# Reading a minibinder interface on a HEAT repeat protein

The target is a HEAT repeat domain-containing protein, or one domain of it, from a Candidatus Melainabacteria bacterium: MLNQKDEEIRKKISIELCENLVYRLNPLQKKETKIGALIAIKNLIKESKINDPILENCLIDAIIDNDVEIRLLIHQIIKEIANPHIIELLKIKLNNDETNDSVKKEIEELLHSF

The starting design is a 65-residue minibinder: MTEEEFAEIAAPSELAKIKSPRELLRVLKAAVDYLESGGKIPEGYLDFTAEEYRKMIRIIEENLS

Predicted structure:
């Protein structure tokens, strides 16, 4: 069983790794790179339950990706996080007039799954 | 470390599964050695650099001391 110091170190590593991974969600990145980063982020959230506002903002920024596989992965990760801050970010995105109607429908469905 | 071993334990998607900081440190050091020896990153895996792995090593070492 890991001691408290080990858990603190693990959490610091998880945050560092996660913040390097969100850098790979840049819109100019290849689809394969984005998917690899999202899968790694999902694994980190499942294992570590980190609370990182930078990650949350980046996920919401990327929720409009043109690729359906990317959007589905982002939805899965948002469900794993499911904290008040990311739910608030979803609501802000939903109420933004510039958000595409199809994206708004996806966000509504996601909000109903909480 | 082989290409298969890198994919199974040292790829970024797998690092979160390692619970022990000492085991993680060992894996990270092996990943740096693999990449600096010219090891290839398997297709479909992220192109993390040796420096990105080293940064994680530094975090662990600073917190174990």
């Amino acid at each position: 069983m890991l001691n408290q110091k080990d858990e603190e170190i693990r959490k610091k590593i998880s945050i560092e790794l996660c913040e390097n991974l969100v850098y790979r969600l840049n819109p100019l990145q290849k689809k394969e790179t984005k998917i690899g980063a999202l899968i790694a982020i999902k694994n980190l959230i499942k294992e570590s339950k980190i609370n990182d506002p930078i990650l949350e903002n980046c996920l919401i920024d990327a929720i409009i990706d043109n690729d359906v596989e990317i959007r589905l992965l982002i939805h899965q990760i948002i469900k794993e996080i499911a904290n008040p801050h990311i739910i608030e970010l979803l609501k802000i995105k939903l109420n933004n007039d510039e958000t595409n109607d199809s994206v708004k429908k996806e966000i509504e469905e996601l909000l109903h799954s909480f | 470390m082989t290409e298969e071993e890198f994919a199974e334990i040292a790829a970024p998607s797998e690092l979160a599964k390692i619970k022990s900081p000492r085991e993680l440190l060992r894996v990270l050091k092996a990943a740096v050695d693999y990449l600096e020896s010219g090891g290839k990153i398997p297709e479909g895996y992220l192109d993390f650099t040796a420096e990105e792995y080293r940064k994680m090593i530094r975090i662990i070492e600073e917190n174990l001391s």

The site is mostly helical. Target Ile9, Ile13, Leu17 and Leu21 form a hydrophobic strip bordered by Lys5, Arg10, Lys12, Glu16, Asn20 and Arg24, with a neighbouring stretch running from Thr33 to Ile50. The binder meets it with helices 2, 3 and 4 and their connecting loops.

All structures and binding changes here are computational predictions, not observations. Each candidate makes substitutions in the baseline, meaning the best binder so far, and is compared with it.

## The edges of the site

Is the candidate with p.Ile41Thr and p.Asn63Glu predicted to bind more strongly?

Result: Yes, it appears to, and both substitutions enter the baseline. Binder loop position 41 has no steady target contact before or after. On helix 4, Glu63 turns the asparagine's hydrogen bond with target Lys12 into a salt bridge and keeps the backbone hydrogen bond to target Lys5. Charge pairing is the likely benefit, though neither substitution is tested alone.

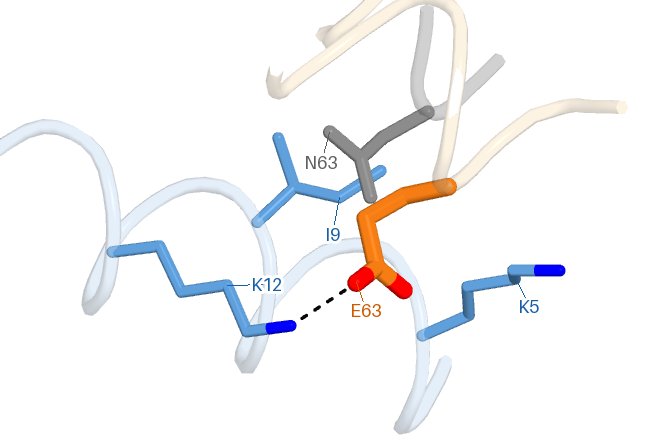
The p.Asn63Glu substitution, old side chain gray and new orange, with target Lys5, Ile9 and Lys12 in blue. These views use one predicted model apiece and draw its polar contacts as dashes; the discussion ignores those that don't recur across predictions.

How would you characterise the binding outcome of p.Lys17Asn, on helix 2?

Result: Predicted binding improves, and Asn17 is carried forward. Binder Lys17 makes no lasting contact, whereas the shorter, neutral amide rests against target Ser48 and hydrogen-bonds to it. A compact polar group seems well matched to this hydroxyl-bearing edge.

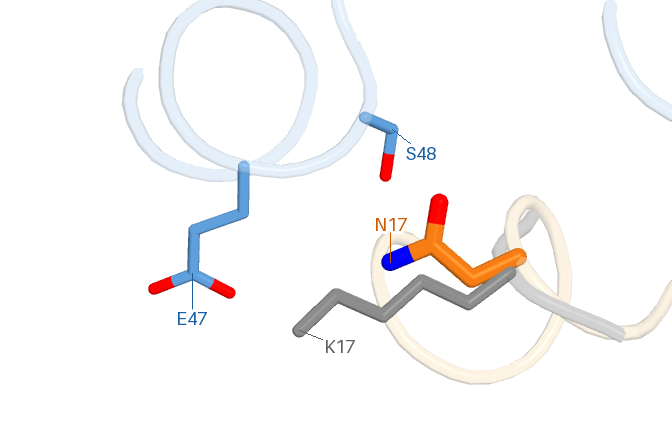
Overlay for p.Lys17Asn beside target Glu47 and Ser48.

## The hydrophobic strip and its polar border

Should p.Pro21Tyr with p.Phe48Glu be considered a downgrade?

Result: Yes, a large predicted downgrade, with a different pose. Binder Phe48, in the loop before helix 4, lies across target Leu17, Asn20, Leu21 and Arg24; glutamate holds none of them. On helix 3, Tyr21 adds hydrogen bonds to the backbone of target Asp6 and Arg10. These probably cannot repay the loss of a ring covering hydrophobic surface.

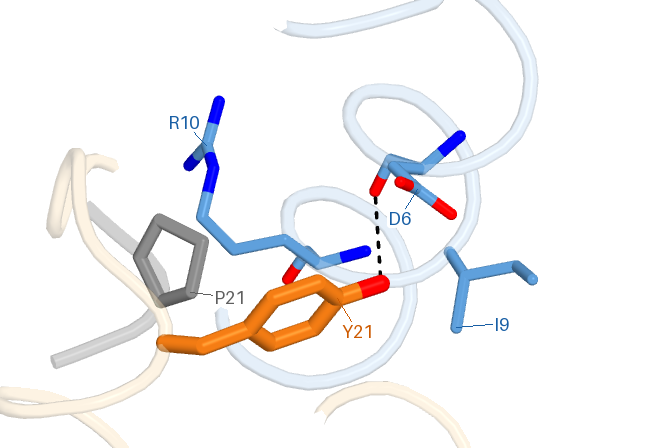
Overlay for p.Pro21Tyr near target Asp6, Ile9 and Arg10.

Suppose someone swaps in p.Leu24Phe and p.Glu52Trp. Is that an upgrade?

Result: No, a steep downgrade in the model. Binder Phe24, on helix 3, reaches target Leu17 as well as Ile13. On helix 4, Trp52 also meets target Leu17 but gives up glutamate's salt bridge with target Arg24. The pose shifts, suggesting that added bulk displaces the binder.

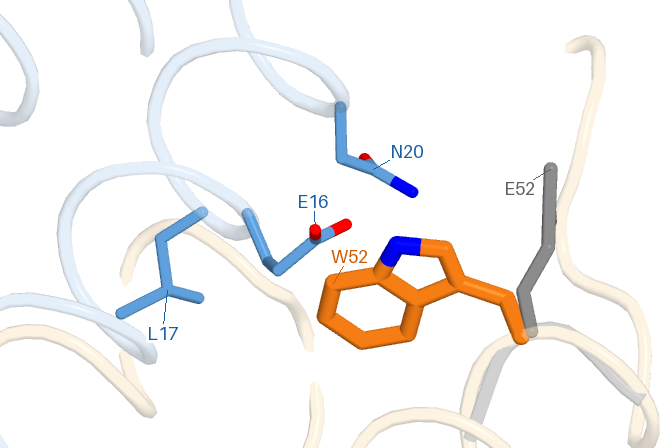
Overlay for p.Glu52Trp with target Glu16, Leu17 and Asn20.

Up, down or flat: how do p.Pro12Tyr and p.Met56Lys affect binding?

Result: Down, by prediction. On helix 2, Tyr12 extends proline's contacts with target Ala40 and Leu44 to Leu17 and Leu21, but binder Ser13 loses its hold on target Asn43, Leu44 and Ser48. On helix 4, Lys56 keeps methionine's packing on target Ile13, Glu16 and Leu17 and hydrogen-bonds to Asn20. Placing a charge against hydrophobic residues may cost more than that bond returns.

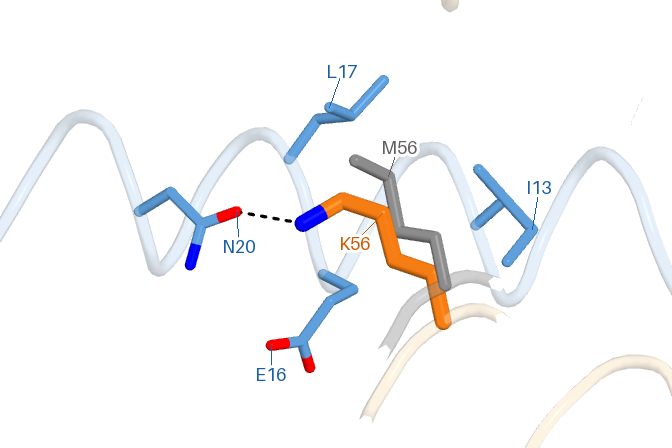
The p.Met56Lys substitution among target Ile13, Glu16, Leu17 and Asn20.

Is the candidate with p.Asn17Gln and p.Leu64Phe expected to bind more strongly?

Result: No, it is predicted to bind far more weakly. Binder Gln17, one methylene longer than asparagine, loses target Ser48, so the amide's reach seems to matter. Phe64, at the end of helix 4, meets target Ile9 just as leucine does, and may share the blame.

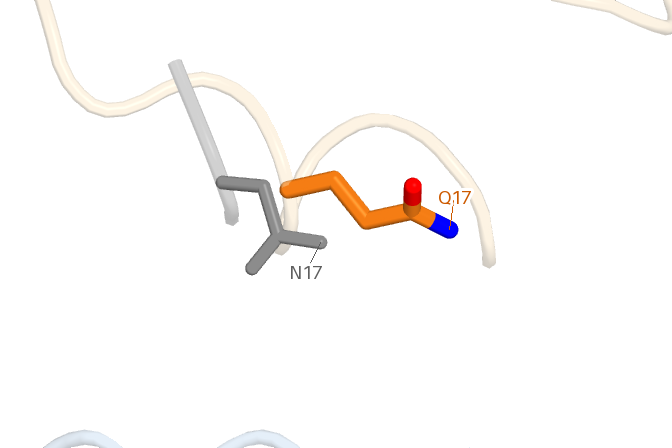
Overlay for p.Asn17Gln, with no target residue close enough to draw.

What is the binding outcome of p.Glu52Lys with p.Glu63Ile?

Result: Modelled binding is impaired, and the pose shifts. Binder Lys52 hydrogen-bonds to target Asn20 but cannot pair with Arg24. Binder Ile63 lies against target Lys5, Glu8 and Ile9, without the salt bridges that the baseline's Glu63 makes to Lys5 and Lys12. These basic target residues appear to prefer acidic partners.

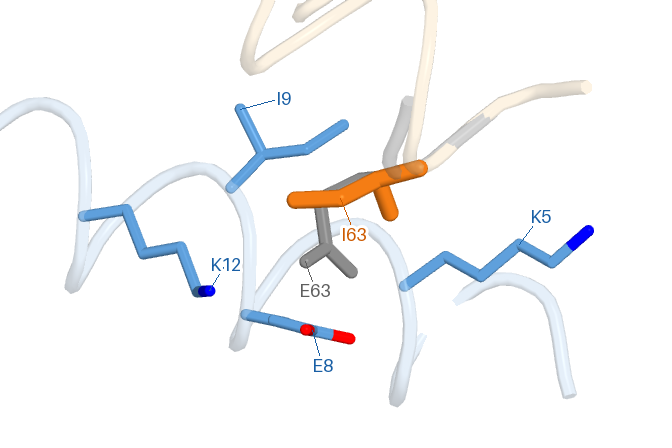
Overlay for p.Glu63Ile with target Lys5, Glu8, Ile9 and Lys12.

Does p.Phe48Tyr with p.Glu63Gln count as a downgrade?

Result: Yes, a predicted downgrade. Binder Tyr48 retains the ring's contacts and adds a hydrogen bond to the backbone of target Leu17, while binder Asp47 loses its salt bridge to target Arg24. Gln63 resembles glutamate in shape but has no charge to pair with target Lys5 and Lys12. Lost charge pairing is a plausible cause, which leaves tyrosine's own effect open.

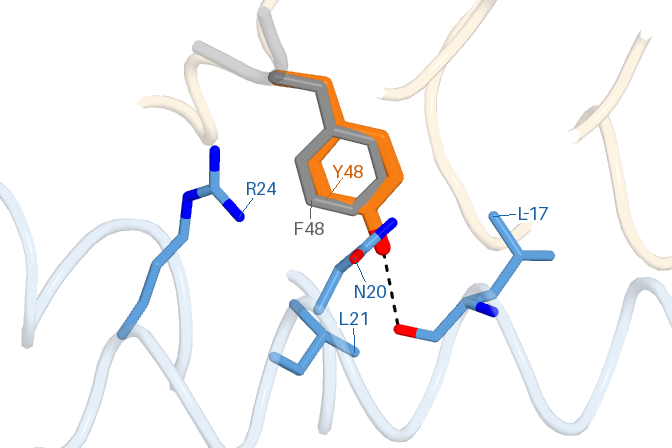
The p.Phe48Tyr substitution against target Leu17, Asn20, Leu21 and Arg24.

Would swapping in p.Leu46Ile and p.Met56Phe be an upgrade?

Result: No, the model makes it a major downgrade. Binder loop residue Leu46 has no steady contact in this baseline, while Ile46 meets target Leu21, Arg24, Gly36 and Ala37. Binder Phe56, however, loses target Ile13. A rigid ring may fit the strip less well than flexible methionine, and more contact at position 46 need not help.

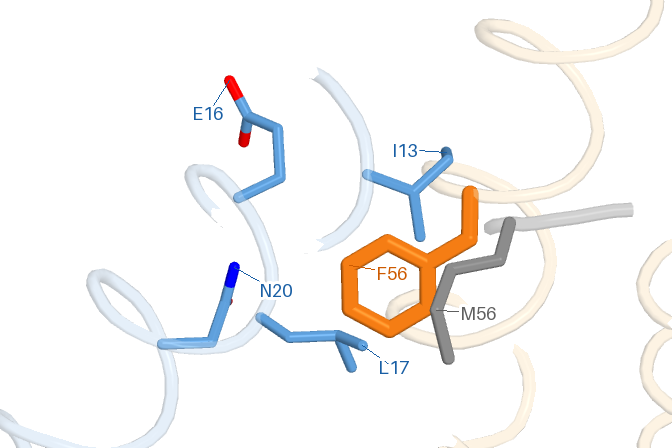
The p.Met56Phe substitution beside target Ile13, Glu16, Leu17 and Asn20.

Do p.Ala16Ser and p.Glu52Phe send binding up, down or leave it flat?

Result: Sharply down, as computed. On helix 2, Ser16 keeps the backbone hydrogen bond to target Arg10 and adds contact with Leu44. Binder Phe52 trades the salt bridge with target Arg24 for packing on Leu17, and binder Phe48 loses target Leu17 and Asn20. The new ring may be competing with the old one.

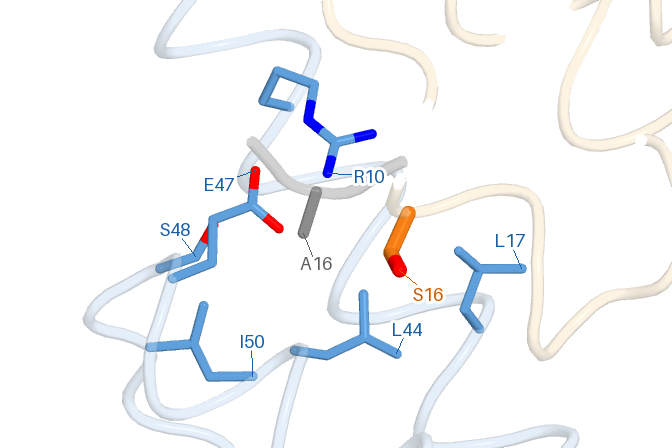
The p.Ala16Ser substitution near target Arg10, Leu44, Glu47 and Ser48.

## The loops and neighbouring helices

Is p.Tyr45Phe predicted to strengthen binding?

Result: No, it appears comparable, and the baseline keeps tyrosine. Neither ring at this binder loop position touches the target steadily, so the hydroxyl seems dispensable. Nearby, target Arg24 gains contact with binder Leu46 and loses its salt bridge with binder Asp47.

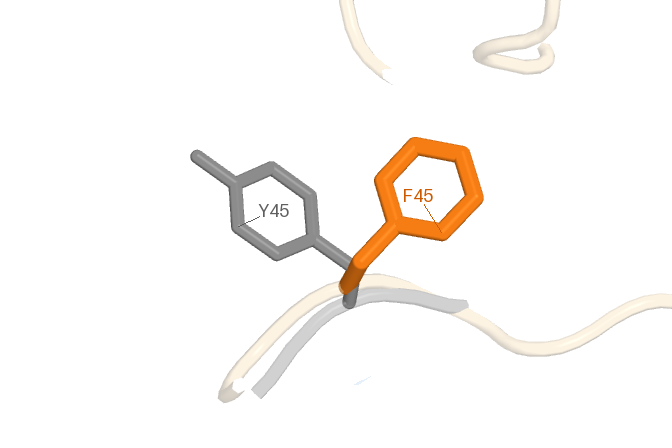
The p.Tyr45Phe substitution, with no target residue near enough to show.

How does binding fare with p.Leu15Asn and p.Leu46Lys?

Result: It is predicted to be severely impaired, and the model finds no reliable placement for the binder. In the baseline, Leu15 on helix 2 rests on target Leu17, while binder Leu46 makes no steady contact. Losing that hydrophobic pairing or adding a charge to the loop could be responsible, but there are no trustworthy new contacts to inspect.

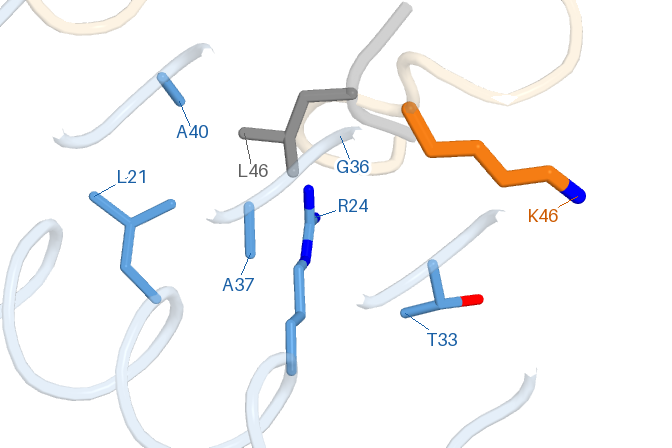
The p.Leu46Lys substitution with target Leu21, Arg24, Gly36 and Ala40.

Is p.Pro12Val with p.Lys19Gln a step down from the baseline?

Result: Yes, the prediction is a step down. Binder Val12 keeps target Leu44 but exchanges Ala40 for Leu17. In the loop after helix 2, Lys19 only grazes target Asp6 and Arg10, whereas Gln19 meets Leu2 and hydrogen-bonds to Arg10. Binder Ser13 loses target Leu44 and binder Asp47 its salt bridge, so proline may help seat the binder.

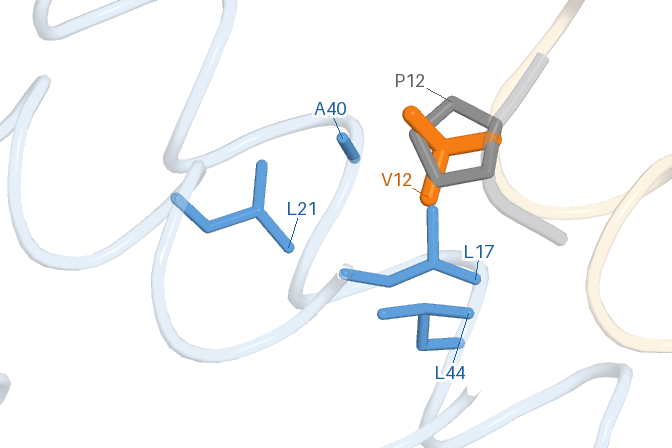
The p.Pro12Val substitution among target Leu17, Leu21, Ala40 and Leu44.

Suppose the loop takes p.Phe48Ile and p.Thr49Val. Is that an upgrade?

Result: No, a computed downgrade. Binder Ile48 leaves target Leu17, Asn20 and Leu21 and merely brushes Arg24. Binder position 49 skims that arginine as either threonine or valine. Hydrophobicity alone seems insufficient at position 48, where a branched side chain lacks the ring's breadth.

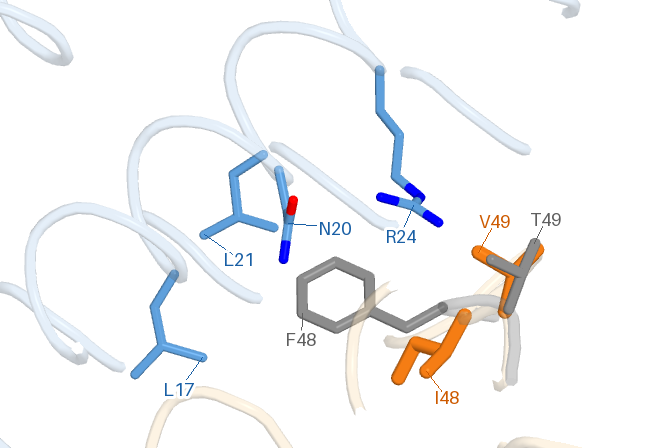
The p.Phe48Ile and p.Thr49Val substitutions facing target Leu17, Asn20, Leu21 and Arg24.

Up, down or flat: what do p.Ala16Lys and p.Leu24Arg do to binding?

Result: Far down in the prediction, with no dependable bound arrangement. In the baseline, binder Ala16 hydrogen-bonds through its backbone to target Arg10, and binder Leu24 sits on target Ile13. Long cationic side chains probably suit neither an arginine neighbour nor a hydrophobic surface, though their effects cannot be separated.

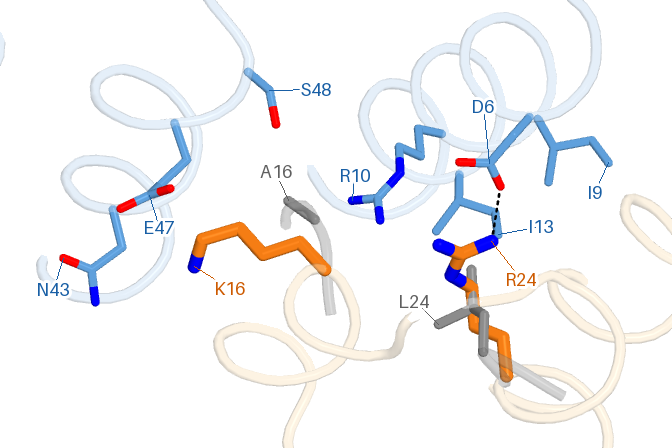
The p.Ala16Lys and p.Leu24Arg substitutions near target Ile9, Arg10, Ile13 and Glu47.

## Along the strip and around its ends

Is p.Ile60Thr, on helix 4, predicted to bind the target more strongly?

Result: No, it appears about equal and is not kept. Binder Thr60 holds target Ile9 but lets go of Ile13. Binder Leu24, Met56 and Ile59 also cover that residue in the baseline, which may explain the tolerance.

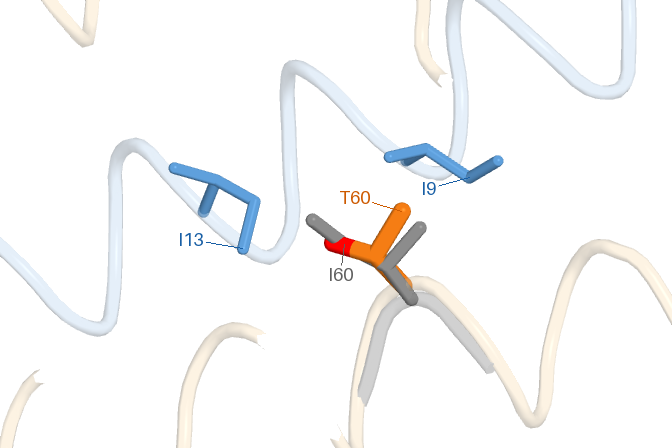
The p.Ile60Thr substitution next to target Ile9 and Ile13.

How would you describe the outcome of p.Phe48Leu with p.Met56Gln?

Result: Predicted binding is heavily impaired. Binder Leu48 makes only glancing contact with the patch that phenylalanine covers. Binder Gln56 still meets target Ile13, Glu16 and Leu17, but brings a polar amide to the strip. Both plausibly weaken the hydrophobic centre.

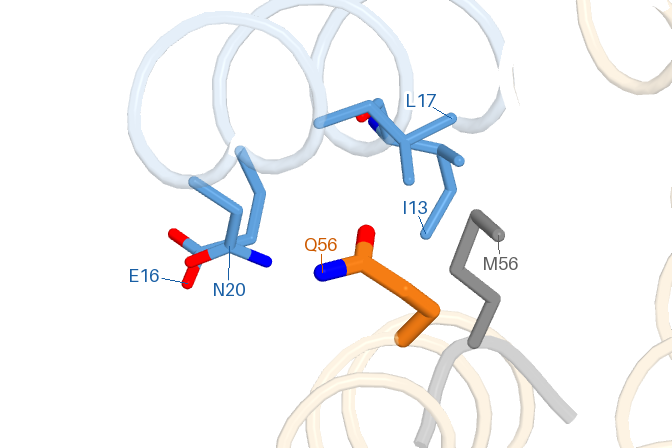
The p.Met56Gln substitution with target Ile13, Glu16, Leu17 and Asn20.

Should p.Pro21Gly be considered a downgrade?

Result: No, essentially a lateral move in the model, and proline stays. Binder Gly21 gives up packing on target Asp6 and Ile9 but gains a backbone hydrogen bond to Asp6. Unlike proline, glycine has a backbone NH to donate, and the exchange seems roughly even.

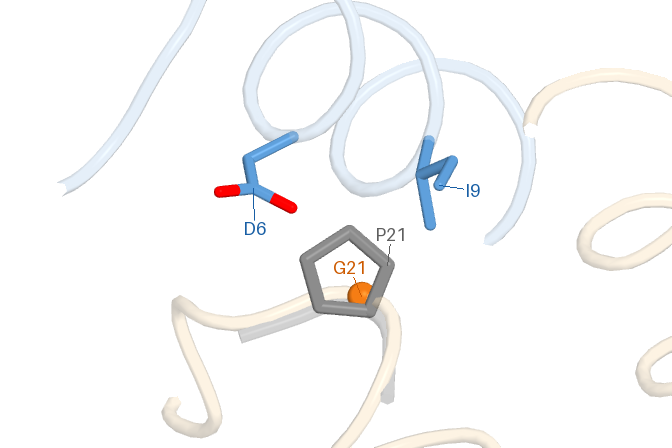
The p.Pro21Gly substitution beside target Asp6 and Ile9.

Would p.Tyr45Phe together with p.Leu46Ala be an upgrade?

Result: Yes, a predicted upgrade, and both are kept. These binder loop positions go from no steady contact to light touches: Phe45 on target Gly36, and Ala46 on target Leu21, Gly36 and Ala40. Since p.Tyr45Phe alone is neutral, the gain points to alanine, by itself or in combination. A small side chain may let the loop settle, but such faint contacts do not establish why.

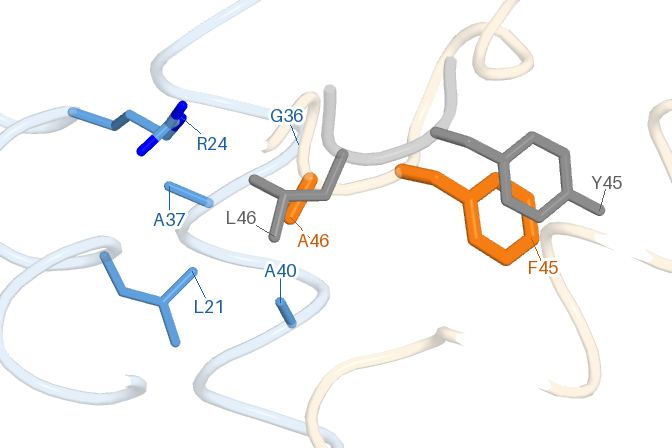
The p.Leu46Ala and p.Tyr45Phe substitutions near target Leu21, Arg24, Gly36 and Ala40.

## The whole interface

The best design carries p.Lys17Asn, p.Ile41Thr, p.Tyr45Phe, p.Leu46Ala and p.Asn63Glu. Its interface is confidently modelled, and it is predicted to bind far better than the starting design.

Its sequence is: MTEEEFAEIAAPSELANIKSPRELLRVLKAAVDYLESGGKTPEGFADFTAEEYRKMIRIIEEELS

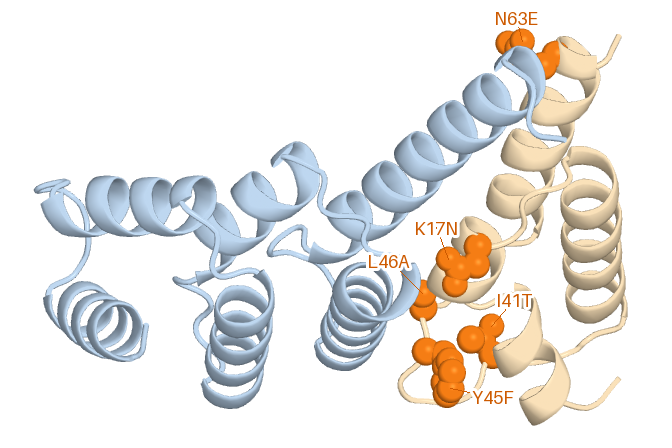
The final complex, target pale blue and binder pale orange, with side chains that differ from the start as orange spheres.

The predictions favor nonpolar cover for the target's strip: binder Phe48 spanning target Leu17 and Leu21, flexible Met56 across target Ile13 and Leu17, and leucines at binder positions 15 and 24. Binder Ile59, Ile60 and Leu64 extend that cover toward target Ile9.

Around the strip they favor complementary charge, with binder Asp47 and Glu52 at target Arg24, binder Glu63 at target Lys5 and Lys12, and binder Lys55 at target Glu16. On helix 2, Asn17 offers target Ser48 a short amide, while Pro12 and Ser13 rest on target Leu44. In the loop, alanine at binder position 46 does well alongside Phe45. Binder positions 21, 45 and 60 tolerate glycine, phenylalanine and threonine respectively.

The predictions argue against removing the ring at binder position 48, placing polar or charged groups on the strip, giving up the acids at 52 and 63, and crowding in extra aromatics. Those warnings come from paired substitutions, so the blame on any one position is inferred. Added contacts alone are a poor guide, since several candidates gain them and are still predicted to bind more weakly.